User: Here is a nanobody designed against an N-acetyltransferase from Micrococcales, possibly just one domain of the enzyme.

Target: MDAHVTKHPEQDRYVLTVDGQERGELTYLTSDTTIELPHTFVDPALRGTGLGVRLVREALEDIRDTTDLRVIPTCPFIATWLLKNPEYRDLTRR

Starting design: EVQLVESGGGVVQPGGSLRLSCVASRIDVRDTFMAWYRQTPGNQRDWLATILDDDDILYADSVKGRFTVSRDNAKNTVYLQMNSLRPEDTALYYCRDIGNDYWGQGTLVTVSS

Computed backbone of the complex, before any changes:
Amino acid sequence: MDAHVTKHPEQDRYVLTVDGQERGELTYLTSDTTIELPHTFVDPALRGTGLGVRLVREALEDIRDTTDLRVIPTCPFIATWLLKNPEYRDLTRR
Amino acid sequence: EVQLVESGGGVVQPGGSLRLSCVASRIDVRDTFMAWYRQTPGNQRDWLATILDDDDILYADSVKGRFTVSRDNAKNTVYLQMNSLRPEDTALYYCRDIGNDYWGQGTLVTVSS
Repeated sequence: MDAHVTKHPEQDRYVLTVDGQERGELTYLTSDTTIELPHTFVDPALRGTGLGVRLVREALEDIRDTTDLRVIPTCPFIATWLLKNPEYRDLTRR
Repeated sequence: EVQLVESGGGVVQPGGSLRLSCVASRIDVRDTFMAWYRQTPGNQRDWLATILDDDDILYADSVKGRFTVSRDNAKNTVYLQMNSLRPEDTALYYCRDIGNDYWGQGTLVTVSS
């Protein structure tokens, strides 16, 4: 299973590809100072594989490393993940 | 399952103020991210504000400085204080538990001269 997370700024989303096929996405809405994360989708056939977590983690790391934007976590999956992963919570405090 | 009940909506003149309440049951408002949204007919719900589990608060630019969120943990309640209301603030206002993806039924705010 060959999985990649890539940013597609032309579509305002991060895309999860698996074996060359799009299987998930994390969409965003930016302002001058914030990036809202309202929606995450992973193909139901990939549930339980850790790829949803990988999509969220890699997107958050990219935002951390390449922007100064403050994360607004309005997606249920991302919100639940941040509650369990406090080391990423500084992204909501920028 | 989570239950969220919004209240405090009504009719107010431009420049006026209202305070909305969202009473939660079967969850603790401290253990999740609680948010306010609003919706006008024919449009998607617009995010307004989120209060995080550590009491940090995030606001949409459209309401920053006019709307304030607070939480009363003893009453398991989240509030939206709306000041300097404008006709474009007329909407159905919803409370949401983001972590559990539950919505209240909404409370109507009408700003009309």

How does it sit on the target?

Model: The structures and outcomes here come from a prediction model, not from measurement, so real binding may differ. Numbering runs sequentially along each chain, with no antibody scheme.

Phe33 in the binder's CDR1 rests on a largely hydrophobic target patch of Pro73, Ala79, Leu82 and Leu83, bordered by Arg89. In CDR2, Asp53, Asp54 and Asp56 form salt bridges with the target's arginines, and Leu58 lies against a target strand. Framework Trp47 covers target Ile72 and Thr74. From CDR3, Arg96 and Ile98 meet target Thr74, and Asp101 touches target Pro76.

User: The first step is D54E. Binder Asp54 pairs with Arg89 and Arg93 on a helical part of the target. What does a longer acid do?

Model: Predicted affinity is about the same, so the parent sequence stays. Glu54 holds no steady contact, and binder Asp53 leaves target Leu83, while binder Asp56 gains a hydrogen bond to target Thr92. The lost salt bridges may contribute little, as is common for pairs exposed to water.

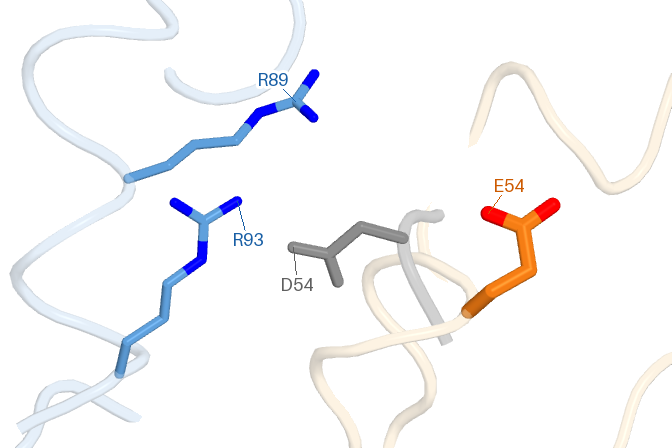
D54E near target Arg89 and Arg93, with the old side chain gray, the new one orange and target residues blue. Dashes in these pictures mark polar contacts in a single prediction; only those that persist from model to model count as bonds in the text.

User: What about L58V? Binder Leu58 lies against the target's strand residues Arg70 and Ile72.

Model: That lowers predicted affinity. Val58 touches the same residues, but binder Asp53 and Asp54 lose their salt bridges to target Arg89, and Asp53 slips off target Leu83. New contacts from binder Leu52 to target Pro73 and binder Asp56 to target Thr92 do not compensate. The shorter side chain probably makes CDR2 settle differently.

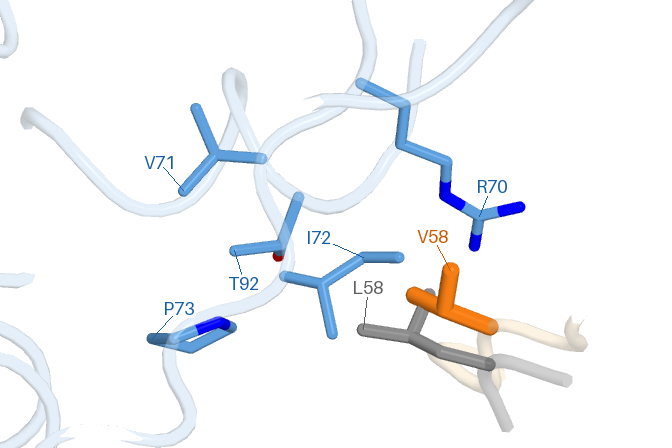
L58V beside target Arg70, Val71, Ile72, Pro73 and Thr92.

User: Suppose D54N and D56S go in together. Binder Asp54 pairs with target Arg89 and Arg93, and binder Asp56 with target Arg70.

Model: Predicted affinity is lower, and the mutations are dropped. The model cannot place this variant reliably, so there are no new contacts to interpret and neither mutation can be singled out.

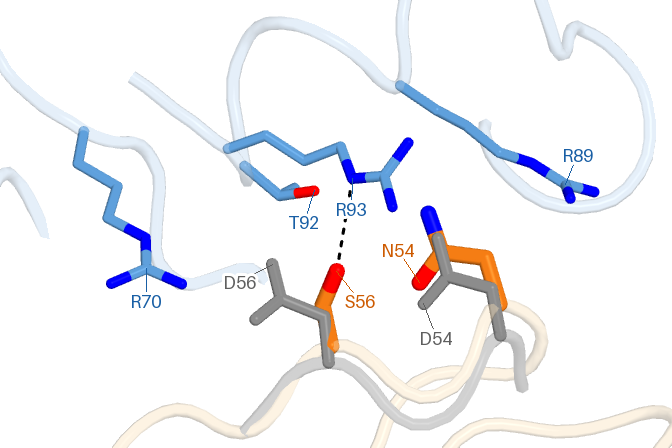
D54N and D56S with target Arg70, Arg89, Thr92 and Arg93.

User: And D54N with D56T, replacing the same salt-bridging aspartates?

Model: Predicted affinity is much higher, and this becomes the parent sequence. Binder Thr56 lies against target Arg93 and hydrogen bonds to it. Asn54 only grazes target Arg89 and Arg93, and binder Phe33 loses touch with Arg89.

This variant differs from the previous one only by a methyl group, threonine against serine. That branch may add packing and orient the hydroxyl. Asn54's own share is not isolated here.

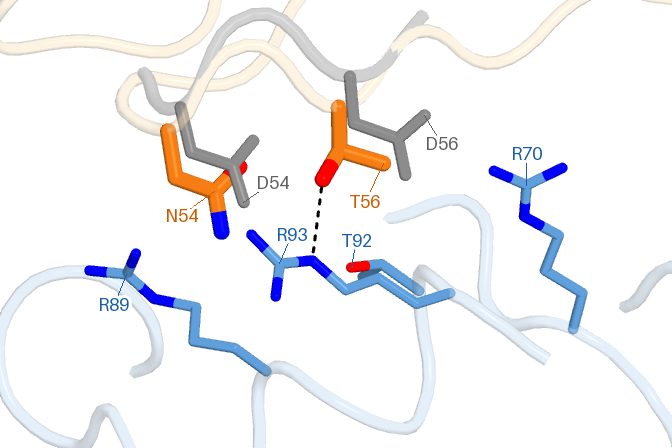
D54N and D56T with target Arg70, Arg89, Thr92 and Arg93.

User: How does T56N fare, given that binder Thr56 both leans on and hydrogen bonds to target Arg93?

Model: It has lower predicted affinity, so threonine stays. Asn56 still touches Arg93 but hydrogen bonds to target Thr92 instead. Binder Asp55 gains a salt bridge to Arg93, while binder Asp53 loses target Leu83 and Arg89. The loop seems to trade useful contacts for less valuable ones.

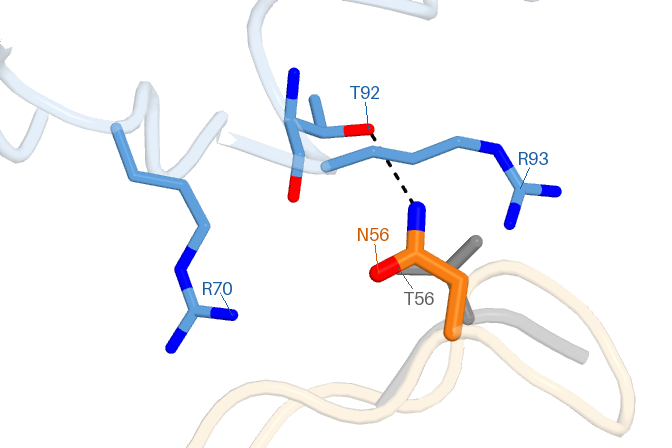
T56N among target Arg70, Thr92 and Arg93.

User: Binder Asn54 only brushes target Arg89 and Arg93. What happens with N54S?

Model: Predicted affinity is far lower. Ser54 has no lasting contact. Binder Asp53 leaves target Leu83 and gains a salt bridge to Arg93, and binder Thr56 touches target Thr92. These shifts hardly explain so large a drop. Asparagine may support the CDR2 turn, since it tolerates unusual backbone angles well.

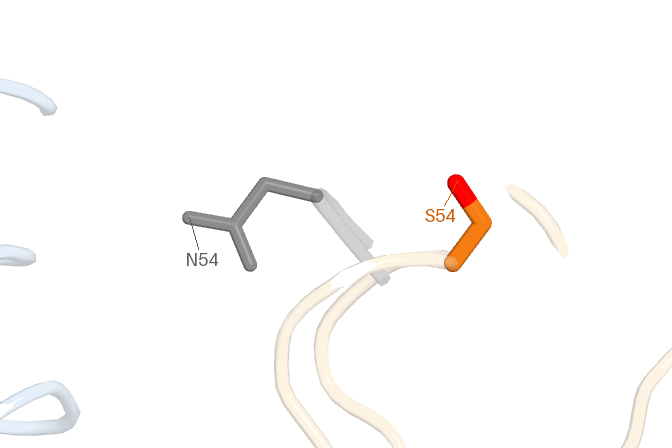
N54S, with the old binder laid onto the new pose and no target residue close enough to draw.

User: Then I57L. Binder Ile57, in CDR2, has no steady contact with the target.

Model: Predicted affinity is higher, and Leu57 joins the parent sequence. It makes no steady contact in this comparison either, so contacts do not explain the gain. An effect on the shape of CDR2 is one possibility.

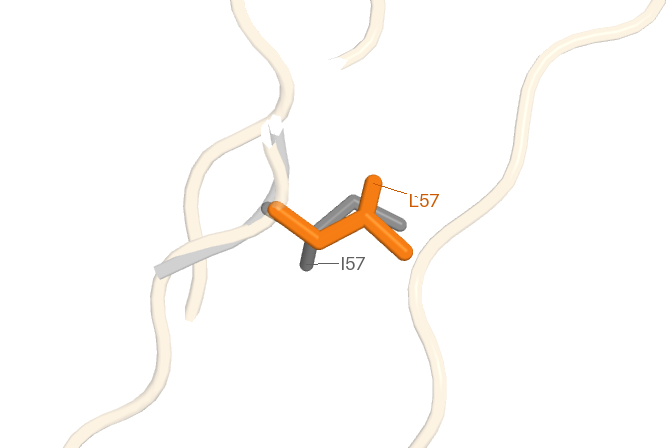
I57L, with no target residue near enough to be drawn.

User: What do I98L and G99Y do together in CDR3? Binder Ile98 touches target Thr74 and Ala79, and the backbone of Gly99 hydrogen bonds to target Thr80.

Model: The pair gives much lower predicted affinity and is discarded. No dependable arrangement of the complex emerges. Tyrosine could be too bulky against the target helix, or leucine could fit poorly, but this step cannot separate them.

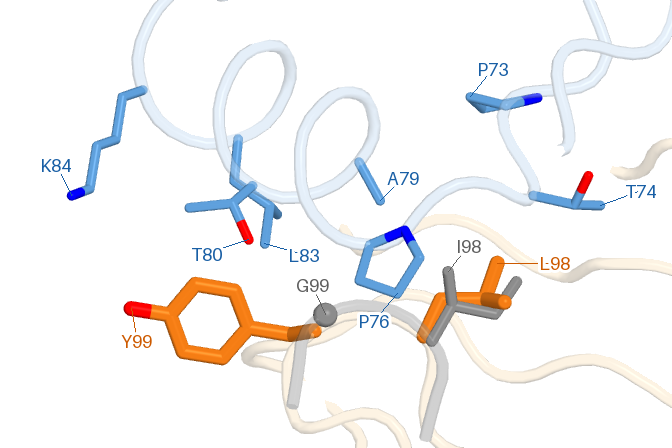
I98L and G99Y near target Thr74, Pro76, Ala79, Thr80 and Leu83.

User: Binder Arg96 hydrogen bonds to the backbone of Thr74 in a target loop. What about R96G?

Model: Predicted affinity is far lower, so arginine stays. The binder's position becomes uncertain. Glycine cannot reach that backbone, and it may also loosen the base of CDR3.

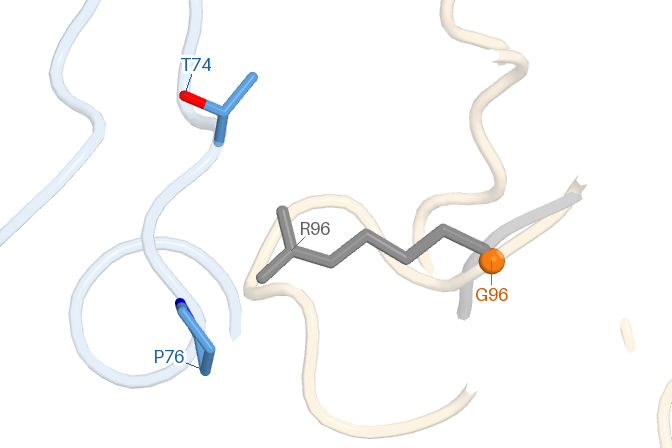
R96G laid onto the earlier design's pose, by target Thr74 and Pro76.

User: Take N54D with T56N. In the current parent sequence, Asn54 lightly touches target Arg89 and Arg93, and Thr56 lightly touches target Thr92 and Arg93.

Model: The result is lower predicted affinity, and neither is kept. Asp54 finds no steady partner despite its charge. Asn56 again hydrogen bonds to target Thr92 and rests on Arg93. T56N alone was already unfavorable, so the loss need not come from Asp54.

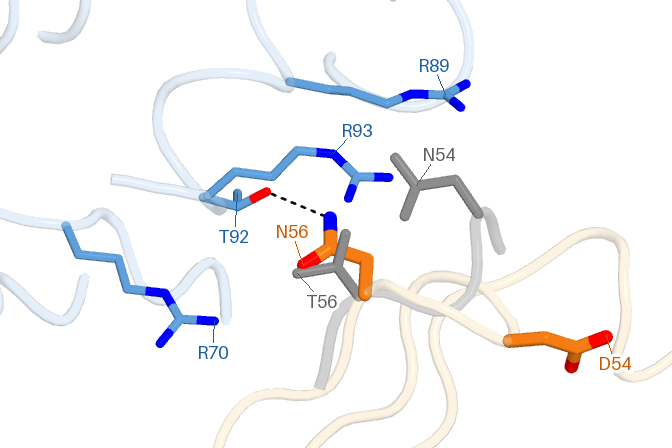
N54D and T56N with target Arg70, Arg89, Thr92 and Arg93.

User: And G99P? Binder Gly99 has that backbone hydrogen bond to target Thr80.

Model: With proline, predicted affinity is higher, making this the new parent sequence. Proline has no backbone NH to donate, but its ring sits against Ala79, Thr80 and Leu83 on the target helix. Binder Phe33 also regains target Arg89. The added nonpolar contact probably outweighs the lost hydrogen bond.

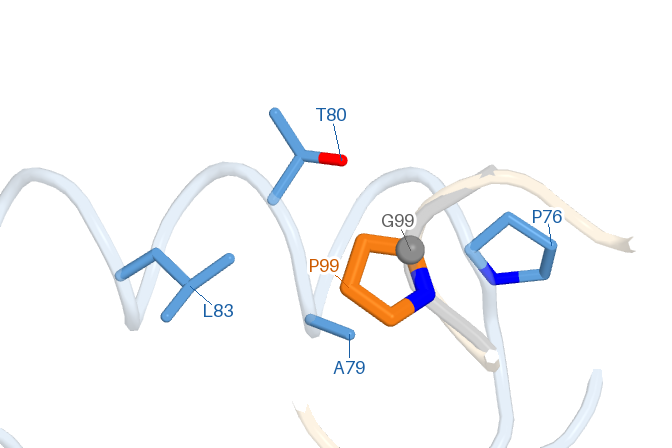
G99P against target Pro76, Ala79, Thr80 and Leu83.

User: In this parent sequence, Thr56 hydrogen bonds to target Arg93. What does T56A do?

Model: Predicted affinity is lower, so Thr56 remains. Ala56 touches Arg93 but has no hydroxyl to bond with it. Since serine and asparagine also fare worse, the position seems to favor a hydroxyl and a methyl branch together.

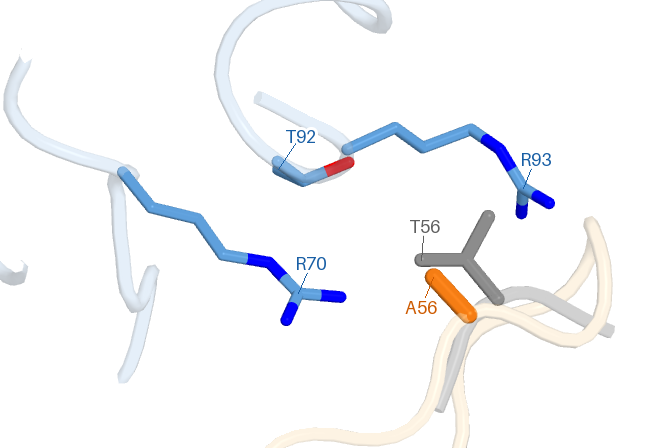
T56A near target Arg70, Thr92 and Arg93.

User: How about T32I in CDR1, where binder Thr32 just skims target Leu83?

Model: Predicted affinity is essentially unchanged, and the parent sequence stands. Ile32 makes no steady contact, so its extra hydrophobic surface apparently goes unused.

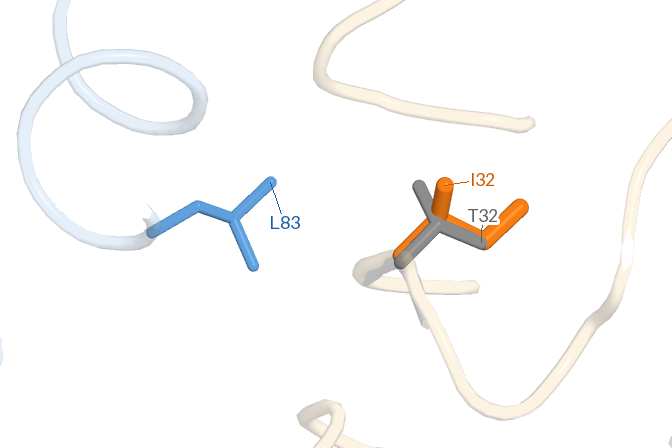
T32I beside target Leu83.

User: Consider F33T with I98L. Binder Phe33 contacts target Pro73, Ala79, Leu82, Leu83 and Arg89, and Ile98 contacts target Thr74 and Ala79.

Model: Together they give far lower predicted affinity and are not kept. The model finds no convincing way to seat the binder. Threonine would cover much less of the hydrophobic patch, but I98L is never tested alone and may share the blame.

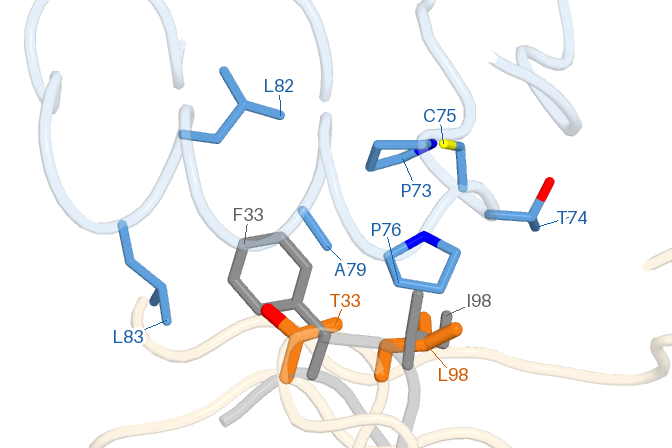
F33T and I98L near target Pro73, Thr74, Ala79, Leu82 and Leu83.

User: Binder Pro99 sits on target Ala79, Thr80 and Leu83. What happens with P99V?

Model: Predicted affinity is comparable, so proline is retained. Val99 keeps Ala79 and Leu83. Binder Phe33 loses target Arg89 and binder Ile98 loses Ala79, while binder Asp61 gains a hydrogen bond to target Ser31. This suggests that a compact nonpolar side chain matters more here than proline's rigidity.

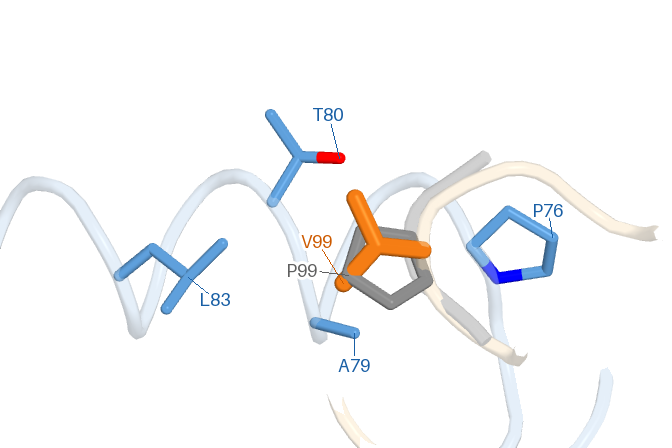
P99V against target Pro76, Ala79, Thr80 and Leu83.

User: What of F33D alone, where binder Phe33 covers target Pro73, Ala79, Leu82, Leu83 and Arg89?

Model: Predicted affinity is much lower, and Phe33 stays. The complex has no trustworthy geometry. Although target Arg89 is nearby, aspartate likely leaves the patch uncovered and puts a charge among nonpolar groups.

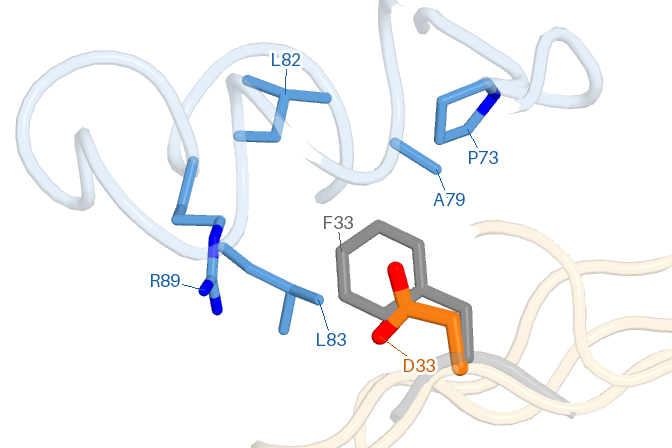
F33D laid onto the earlier design's pose, with target Pro73, Ala79, Leu82, Leu83 and Arg89.

User: And D53T? Binder Asp53 rests on target Leu83 and forms a salt bridge with Arg89.

Model: This mutation leaves predicted affinity far lower and is rejected. Thr53 scarcely reaches either residue, and binder Phe33 loses Arg89 too. The aspartate may hold that arginine against the aromatic ring, supporting both contacts.

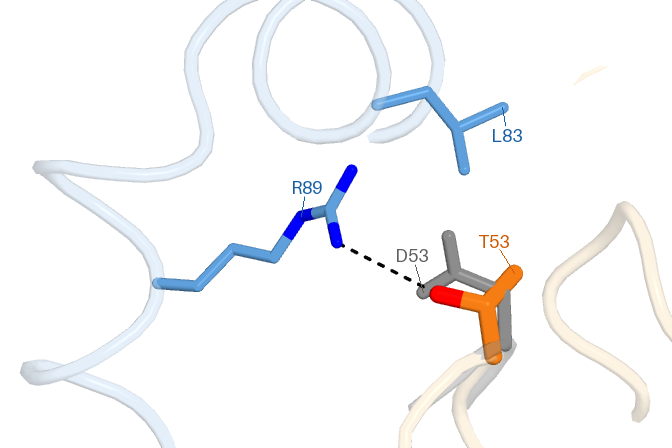
D53T near target Leu83 and Arg89.

User: Which design comes out best, and what does this target want?

Model: The best carries D54N, D56T, I57L and G99P. Its predicted affinity is much higher than the starting design's, and its interface is confidently modelled.

Final design: EVQLVESGGGVVQPGGSLRLSCVASRIDVRDTFMAWYRQTPGNQRDWLATILDNDTLLYADSVKGRFTVSRDNAKNTVYLQMNSLRPEDTALYYCRDIPNDYWGQGTLVTVSS

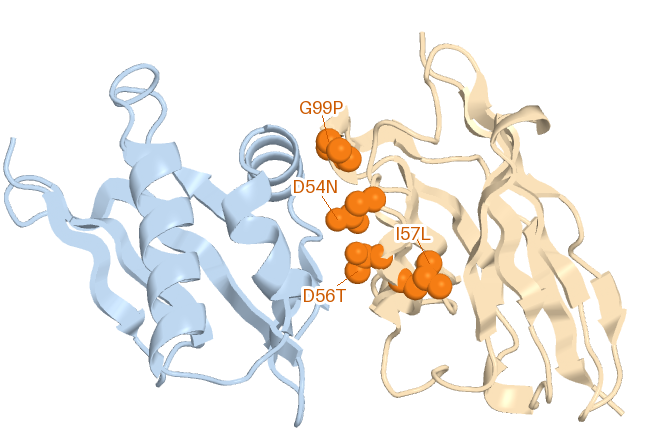
The whole final complex, with the target pale blue, the binder pale orange and side chains that differ from the start as orange spheres.

The predictions favor covering the target's hydrophobic patch around Ala79 and Leu83, with phenylalanine at binder position 33 and compact proline or valine at 99. They favor binder Arg96 reaching the backbone of target Thr74, with Ile98 and Trp47 alongside, though neither of these is varied alone.

In CDR2, they favor Asp53 for target Arg89, Thr56 for target Arg93, and Leu58 for target Arg70 and Ile72. Asn54 and Leu57 seem to help indirectly, although the final model shows the backbone of Leu57 hydrogen bonding to target Arg70.

The predictions argue against a small polar or charged residue at binder position 33, against removing Asp53 or Arg96, against serine at 54, and against shortening Leu58. Nor does every target arginine need an acidic partner: the favored design keeps the charge at 53 and is neutral at 54 and 56.